The starting design is a minibinder of 84 residues, built from five strands and a helical stretch, and its target is a DUF3850 domain-containing protein from an unclassified Clostridium. All structures and outcomes here come from a structural model: they are plausible predictions that no measurement has confirmed.

Target: MKCTDKEWDTCQVEKMGCPGCYYDKIEIDEYIRNKAGYIGKVKKIIEPDEYMNEKYYCCETTMASEYRSQIVEHSKSKVDLIKEGDYVNGHLIVKIRIDPFTKKKQLFTEHWEYNWQGDGTLVVFYDEDIKTVLTQEIFTENSIEVGE

Starting binder: MKYRYVGNFTFFDADGNVIRKYSLLFEATSEELVEIAKDEYLEYYGDLSPRVEEYEYEDALYVNVYNEEDPDDPDLIVEFIRLS

Backbone model:
Amino acid sequence: MKCTDKEWDTCQVEKMGCPGCYYDKIEIDEYIRNKAGYIGKVKKIIEPDEYMNEKYYCCETTMASEYRSQIVEHSKSKVDLIKEGDYVNGHLIVKIRIDPFTKKKQLFTEHWEYNWQGDGTLVVFYDEDIKTVLTQEIFTENSIEVGE
Amino acid sequence: MKYRYVGNFTFFDADGNVIRKYSLLFEATSEELVEIAKDEYLEYYGDLSPRVEEYEYEDALYVNVYNEEDPDDPDLIVEFIRLS
């Protein structure tokens, strides 16, 4: 939750998005996405000391463990961390929208599933459907250029 | 101007149960979408004179298609979502 305008106005020193701001807290059991594109569930928070001048968030997935300044997004729900261009369950996510009636976030693919009658429906993932994520950052960093 | 849409078609029986569901891709103007839904209804149900009701909501156009003799519940709901 972000500061209200009134709270933000009274916090003149901290307006630059300082780590550990009261109103943008990351809690244990939230998921985080770091700048490198790793996603992990927070299990432990290490407070700053002489050598570490910001909170360090320890995740179940070690590669996602990160200092606050390198965390791009956090949420109780995995689906809130997905971006267009990520792969979810092996499928490219091409559009993200909120269903205006259910208020559930939808991750659109370009993959079709067909029933026994041959009717095809577009595969859409919800938070509960997410099993694997390959973010666009990790995809790009690990791509090997092979030429034309 | 034409955009790419996915149309999600859901057909209902008289009791409100889903009897058929599928998605189709269209490259169309927004004005063409209502006729697309109506044409699909006629393909499924034949030469009926359906009543059509449409409304926009956020990034989607919803088209409800009713049997002319039953104004309360739609036979077909189409959700057109712009992809591009």
């Amino acid at each position: 939750m972000k500061c209200t305008d009134k709270e933000w106005d009274t916090c003149q020193v901290e307006k630059m998005g300082c780590p550990g701001c009261y109103y943008d807290k990351i809690e244990i059991d939230e998921y985080i996405r770091n700048k490198a594109g790793y996603i992990g569930k927070v299990k432990k928070i290490i407070e700053p000391d002489e050598y570490m001048n910001e909170k360090y968030y320890c995740c179940e997935t070690t590669m996602a463990s990160e200092y606050r300044s390198q965390i791009v997004e956090h949420s109780k729900s995995k689906v809130d961390l997905i971006k267009e261009g990520d792969y979810v369950n092996g499928h490219l996510i091409v559009k993200i929208r909120i269903d205006p009636f259910t208020k559930k976030k939808q991750l659109f693919t370009e993959h079709w599933e067909y029933n026994w009658q041959g009717d095809g429906t577009l595969v859409v993932f919800y938070d509960e459907d997410i099993k694997t994520v390959l973010t666009q950052e990790i995809f790009t960093e690990n791509s090997i250029e092979v030429g034309e | 101007m034409k955009y790419r849409y996915v149309g999600n078609f859901t057909f209902f029986d008289a009791d409100g149960n889903v009897i058929r569901k599928y998605s189709l891709l269209f490259e169309a103007t927004s004005e063409e979408l209502v006729e697309i839904a109506k044409d699909e209804y006629l393909e499924y149900y034949g030469d009926l004179s359906p009543r059509v009701e449409e409304y926009e909501y956020e990034d989607a156009l919803y088209v409800n298609v009713y049997n002319e003799e039953d104004p309360d519940d739609p036979d077909l709901i189409v959700e057109f979502i712009r992809l591009s």

On one side of the interface, binder S23 in strand 2 pairs backbone to backbone with target G120, hydrogen bonds to the backbone of target L122 and nestles against target W112 and T121. Nearby, binder V6 touches target L122, binder L25 touches target W112, and binder R20 and Y22 lie against target D119, with R20 forming a salt bridge. Binder R4 pairs with target E110.

On the other side, binder Y55, Y57 and Y62 gather around the target's P100 and F101 loop. Binder D59 and E79 form salt bridges with target R97, while binder I81 rests against target K95, R97 and F108. Every swap below is in the binder and is made on the best design so far.

Q: What do K21T, Y57P and R82Y do to affinity for the target?

A: They leave predicted affinity about the same and are not kept. Position 21 in strand 2 only grazes the target, and position 82 in strand 5 bonds to target K95 through its backbone, which tyrosine can also do. Proline at 57 in strand 3 keeps target P100 but loses F101. Binder Y62 gains contact with P100, perhaps compensating.

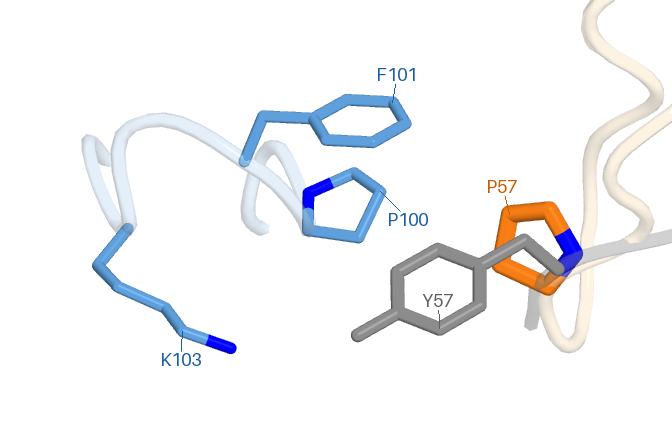
Y57P near target P100, F101 and K103, with the old side chain gray, the new one orange and the target's residues blue. Here and below, any dashes link polar atoms that lie close in one sampled model; the text follows the consensus of the predictions, so the two can differ.

Q: What happens to binding if we go with R20E, L25V and Y55W?

A: Predicted binding gets much weaker, and the model cannot place the binder reliably. R20E puts a negative charge where arginine paired with target D119, L25V shortens the side chain touching target W112, and Y55W enlarges the ring beside target F101. Charge repulsion is a likely contributor, but the effects cannot be separated.

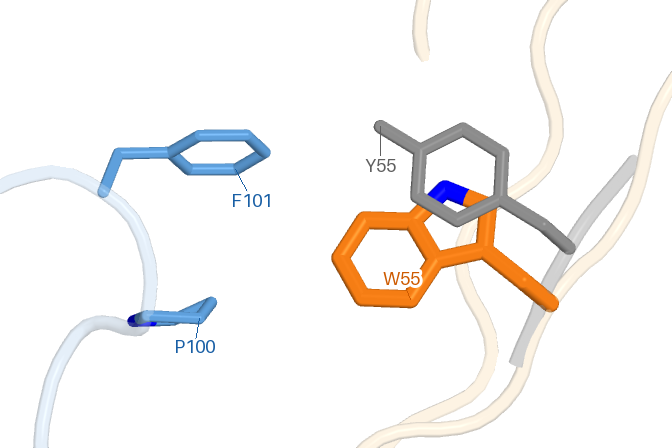
Y55W beside target P100 and F101.

Q: Do L24H, E79I and L83S weaken the interaction between the binder and the target?

A: Yes, the predicted interaction weakens, and its geometry becomes uncertain. Isoleucine at 79 in strand 5 cannot form the salt bridge with target R97. The other swaps replace leucines that skim target W112 (position 24) and K95 and F108 (position 83) with polar residues. Any of them could contribute.

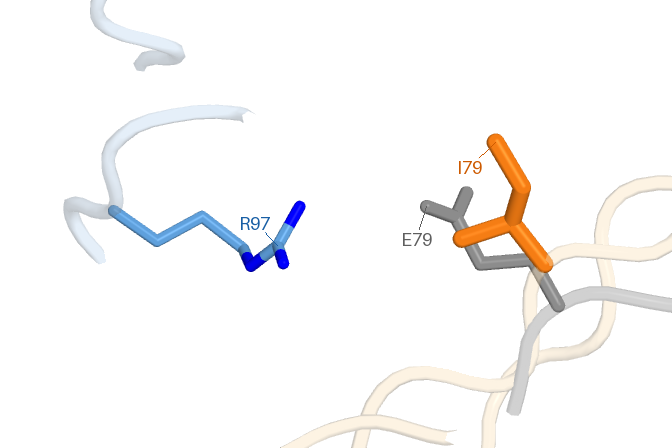
E79I beside target R97.

Q: How do R20E, A60F and I81Y alter the way the binder recognises the target?

A: Predicted recognition worsens sharply, with no dependable docking. Besides reversing the charge facing target D119, this design puts large rings at 60 in strand 4 and 81 in strand 5, both near target R97. They may crowd that site.

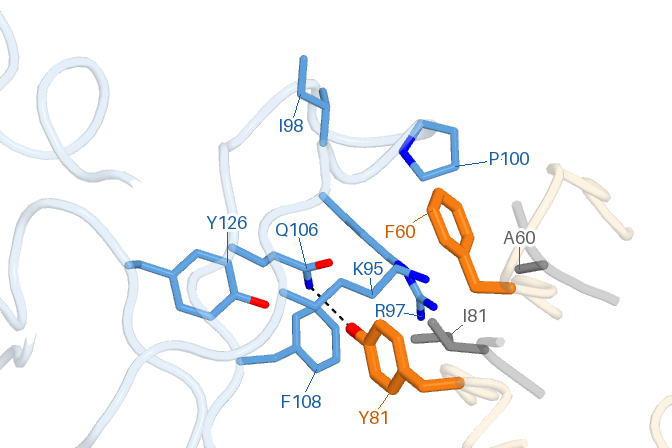
I81Y and A60F among target K95, R97, I98, P100, Q106, F108 and Y126.

Q: Any binding benefit from R4K, Y55M and A60N?

A: None. Together they are a large predicted liability, leaving the binder's position unresolved. Lysine at 4 keeps the charge that faced target E110 but has less reach, methionine at 55 removes a ring from target F101, and asparagine at 60 adds bulk near target R97. Which matters most is unclear.

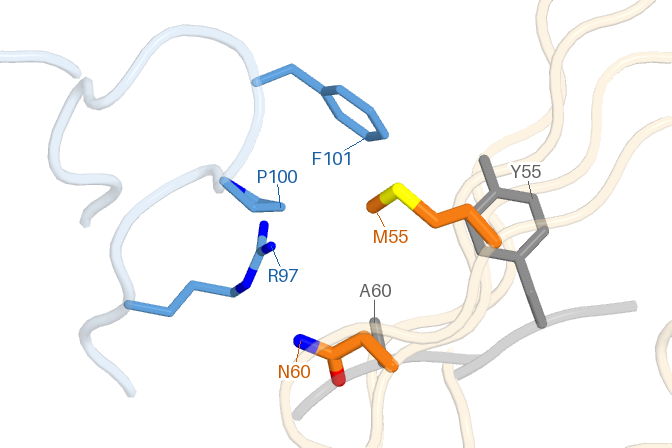
Y55M and A60N near target R97, P100 and F101.

Q: What do K21Y, Y57S and I81Y do to affinity for the target?

A: They lower predicted affinity greatly, and no trustworthy complex emerges. Position 21 is peripheral, and position 57 has already lost its ring without net harm. Suspicion therefore falls on tyrosine at 81, which may fit poorly against target K95, R97 and F108, though it is not tested alone.

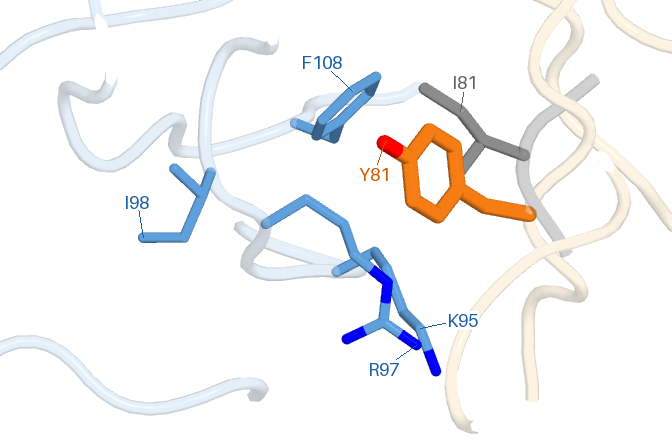
I81Y among target K95, R97, I98 and F108.

Q: What happens to binding if we go with E79D?

A: Predicted binding improves, and this becomes the best design so far. Aspartate keeps the charge on a shorter side chain. It loses the salt bridge with target R97, as does binder D59, and remains near the like-charged target D99. Binder R20 and Y22 also ease away from target D119, although R20 keeps its salt bridge.

Binder Y62 now touches target P100 and hydrogen bonds to R97, while binder Y57 touches P100 without F101. The shorter acid may let this region settle differently, but the contacts do not clearly explain the gain.

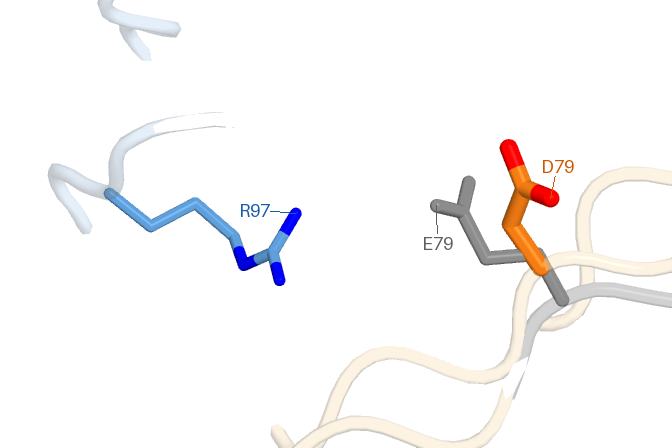
E79D beside target R97.

Q: Do S23A, Y57L and Y62H weaken the interaction between the binder and the target?

A: Yes, the predicted interaction weakens severely, with no settled arrangement. Alanine at 23 can still pair through its backbone, but lacks the hydroxyl that likely bonds to target L122. The other swaps shrink the side chains around target P100, and histidine at 62 may not reach target R97. Both sides of the interface change at once.

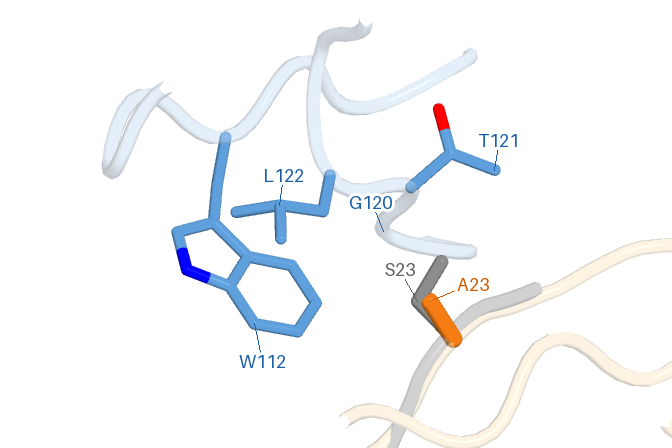
S23A, laid onto the earlier design's pose, near target W112, G120, T121 and L122.

Q: How does Y57F alter the way the binder recognises the target?

A: Predicted recognition is essentially unchanged, and the swap is not kept. Phenylalanine lies against target P100 just as tyrosine did, suggesting that the hydroxyl adds little.

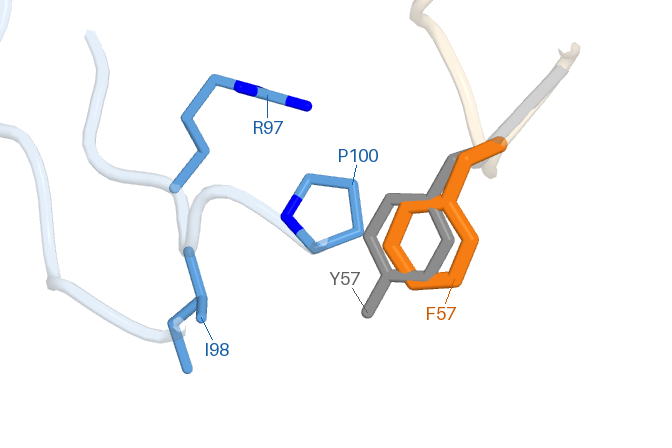
Y57F near target R97, I98 and P100.

Q: Any binding benefit from R20S?

A: None. It is a predicted liability. Serine is short and uncharged, so the salt bridge from strand 2 to target D119 disappears and nothing replaces it. As a lone swap, this is good evidence for the value of arginine here.

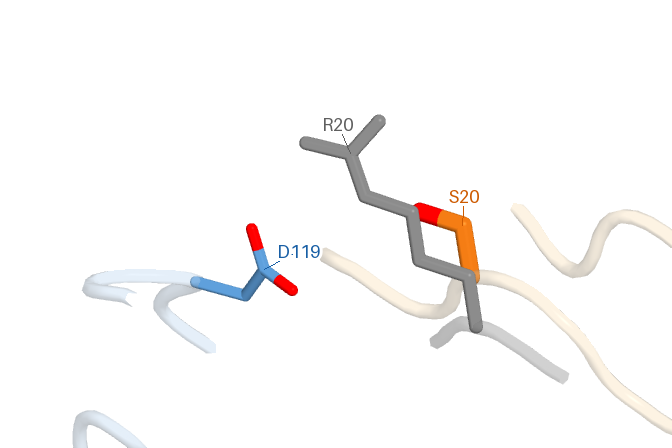
R20S beside target D119.

Q: What does V6T do to affinity for the target?

A: It lowers predicted affinity. Threonine has nearly valine's shape and still touches target L122 from strand 1, but it puts a hydroxyl against a greasy side chain. That probably costs more than is gained from binder R4 regaining its salt bridge with target E110.

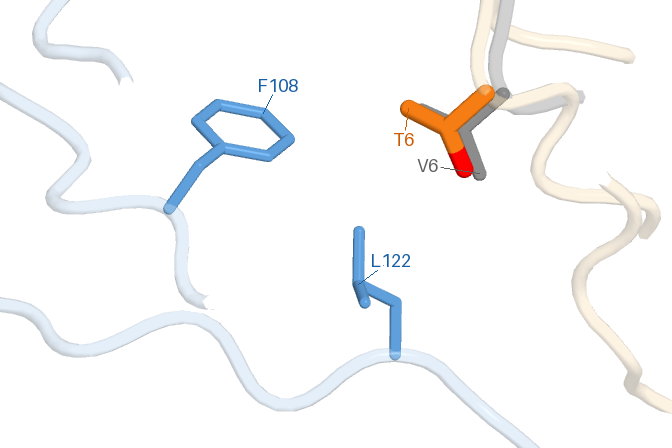
V6T near target F108 and L122.

Q: What happens to binding if we go with I81V?

A: Predicted binding gets much weaker. Valine still meets target K95, R97 and F108, so the partners alone do not explain the drop. Isoleucine's extra carbon probably fills the space between the F108 ring and the long lysine and arginine side chains more snugly.

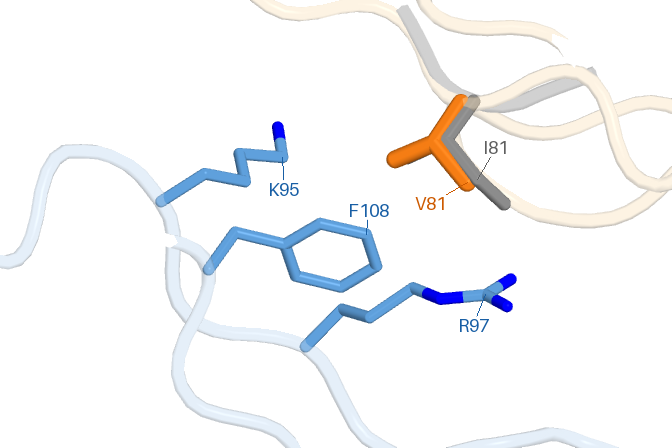
I81V among target K95, R97 and F108.

Q: Do V6K, R20N and Y57E weaken the interaction between the binder and the target?

A: Yes, the predicted interaction weakens greatly, and the model finds no convincing fit. Charges now face the nonpolar target L122 and P100, and asparagine cannot form a salt bridge with target D119. This agrees with the single swaps at 6 and 20, without apportioning the loss.

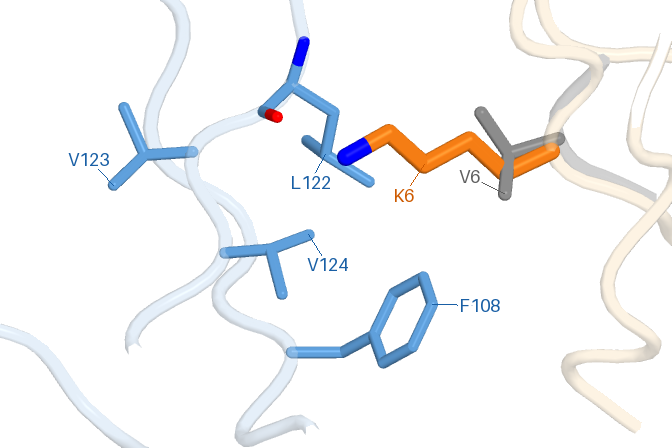
V6K, laid onto the earlier design's pose, near target F108, L122, V123 and V124.

Q: How do Y22M, Y57F and A60S alter the way the binder recognises the target?

A: Predicted recognition improves, and all three swaps join E79D in the best design so far. Serine at 60 hydrogen bonds to target R97, which alanine only brushed. Phenylalanine at 57 touches target F101 as well as P100, while methionine at 22 stays marginal.

Binder D59 switches its salt bridge from target K95 back to R97, binder Y62 adds a hydrogen bond to target D99, and binder R20 lies closer against target D119. Binder I81 loses touch with target K95. Since Y57F alone was neutral, the small polar serine is an appealing explanation, but Y22M or the combination could be responsible.

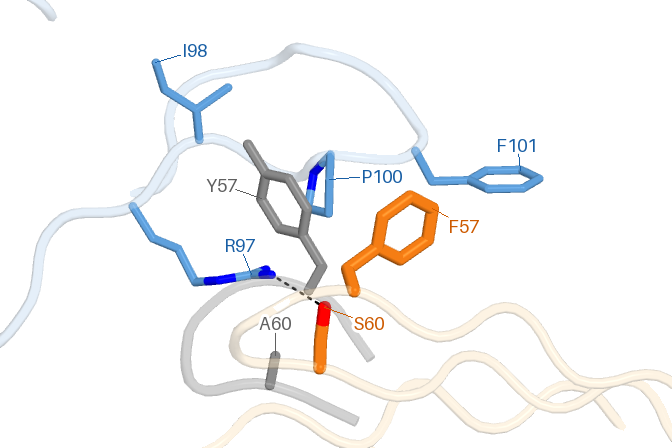
Y57F and A60S near target R97, I98, P100 and F101.

Q: Any binding benefit from V6Y, L24W and D59Q?

A: None. The predicted loss is large, and the docking becomes unreliable. Bulky rings at 6 and 24 may crowd target L122 and W112, while neutral glutamine at loop position 59 gives up the salt bridge with target R97.

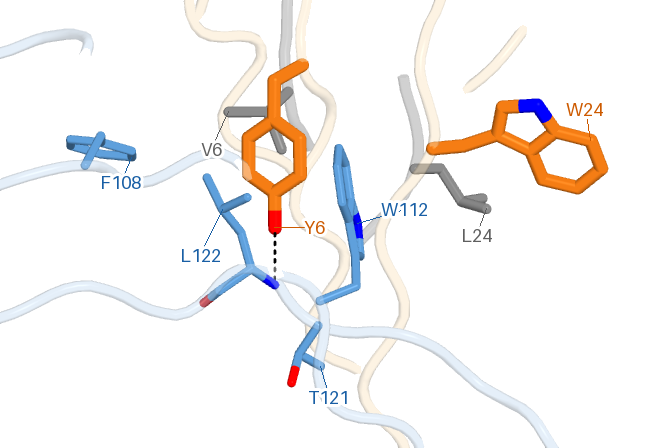
V6Y and L24W near target F108, W112, T121 and L122.

Q: What do S23T, Y62M and I81Y do to affinity for the target?

A: They lower predicted affinity steeply, leaving no well-defined complex. Threonine adds a methyl group where strand 2 fits closely against the target. Methionine at 62 loses both the ring against target P100 and F101 and the hydroxyl suited to bonding with R97 and D99. Tyrosine at 81 again appears in a poor design, again with other swaps.

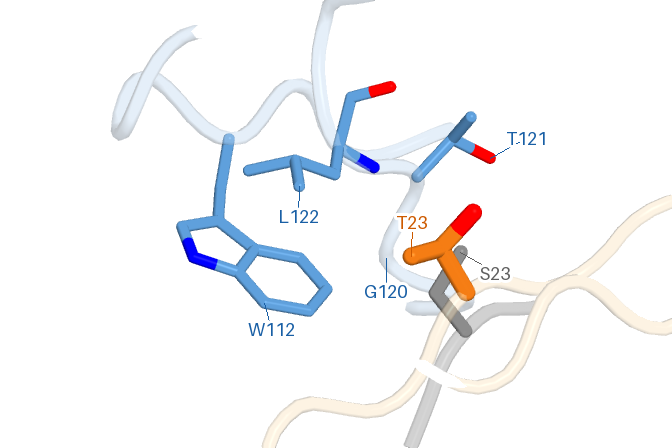
S23T near target W112, G120, T121 and L122.

Q: What happens to binding if we go with K21E, A28V and T29S?

A: Predicted binding gets weaker. Position 21 still only grazes target D119 and T121, and positions 28 and 29 stay clear of the target. Yet target R97 loses its bonds to binder D59 and S60, as D59 turns to target K95, and binder R4 pairs with target E110. The loss around R97 may explain the decline, though its link to these swaps is unclear.

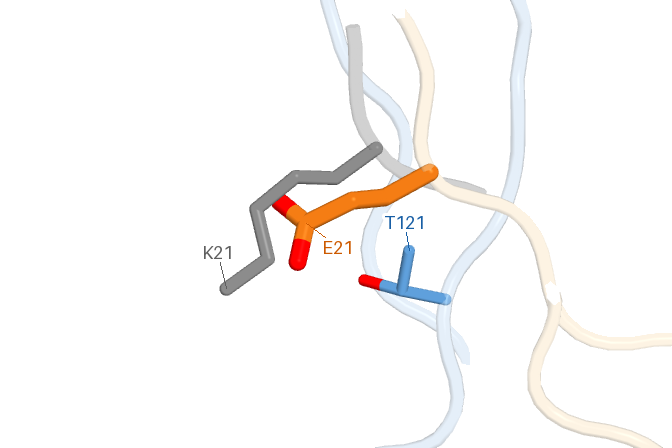
K21E beside target T121.

Q: Does Y44Q weaken the interaction between the binder and the target?

A: No, the predicted interaction is essentially unaffected, and the swap is not kept. Position 44 lies in the binder's helix, where neither side chain makes lasting contact with the target.

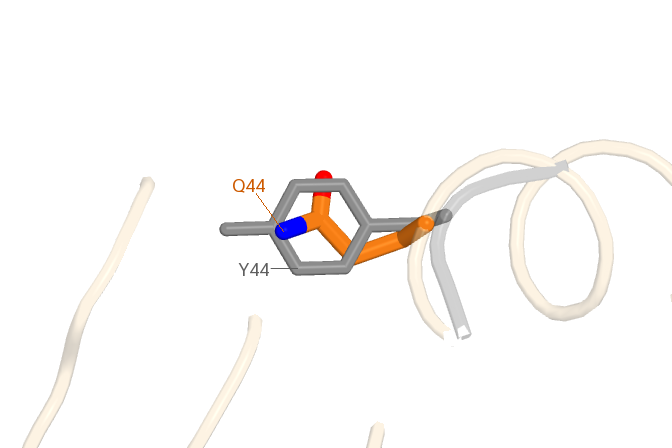
Y44Q, with no target residue close enough to be drawn.

Q: How do N8L, K21E and S84N alter the way the binder recognises the target?

A: Predicted recognition improves, and all three are kept. Neither position 8 in strand 1 nor position 84 at the chain's end engages the target steadily, and 21 remains peripheral. The only contact gained is binder D79 nearing the like-charged target D99, so the contacts do not explain the result. Leucine suits strands better than asparagine and might steady the fold. K21E has now appeared in both a weaker and a stronger design, leaving its own effect unknown.

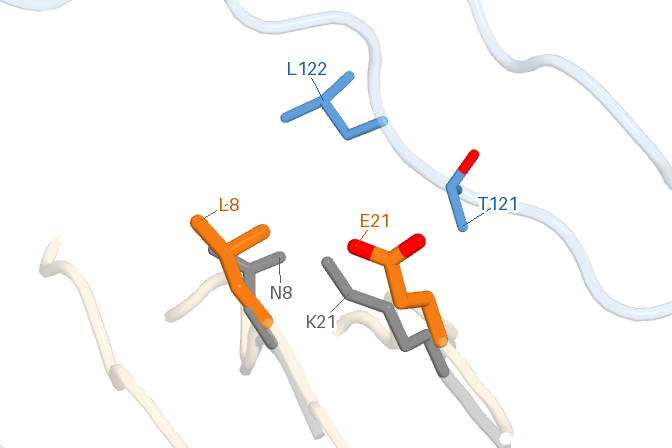
K21E and N8L near target T121 and L122.

This design is the best overall. It carries N8L, K21E, Y22M, Y57F, A60S, E79D and S84N, is predicted to bind far better than the start, and has a confidently modelled interface.

Final binder: MKYRYVGLFTFFDADGNVIREMSLLFEATSEELVEIAKDEYLEYYGDLSPRVEEYEFEDSLYVNVYNEEDPDDPDLIVDFIRLN

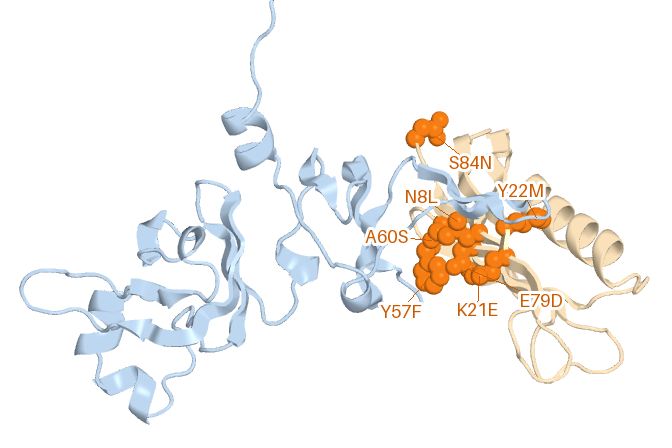
The whole final complex, with the target pale blue, the binder pale orange and the side chains that differ from the start as orange spheres.

The predictions favor a binder with closely fitting nonpolar side chains: isoleucine at 81 against target R97 and F108, and valine at 6 against target L122. They also favor arginine at 20 facing target D119. Single swaps support all three. The best models further keep serine at 23 beside target G120 to L122, leucine at 25 against target W112, and aromatic rings at 55, 57 and 62 around target P100 and F101, with 57 tolerating some change. Around target R97, they favor aspartate at 59, serine at 60 and the hydroxyl of Y62, with aspartate preferred to glutamate at nearby 79.

The predictions argue against shortening 81, making 6 polar or removing the positive charge at 20. Large rings at 6, 60 or 81 and replacements at 23 or 62 also look risky, although that evidence comes only from combined swaps.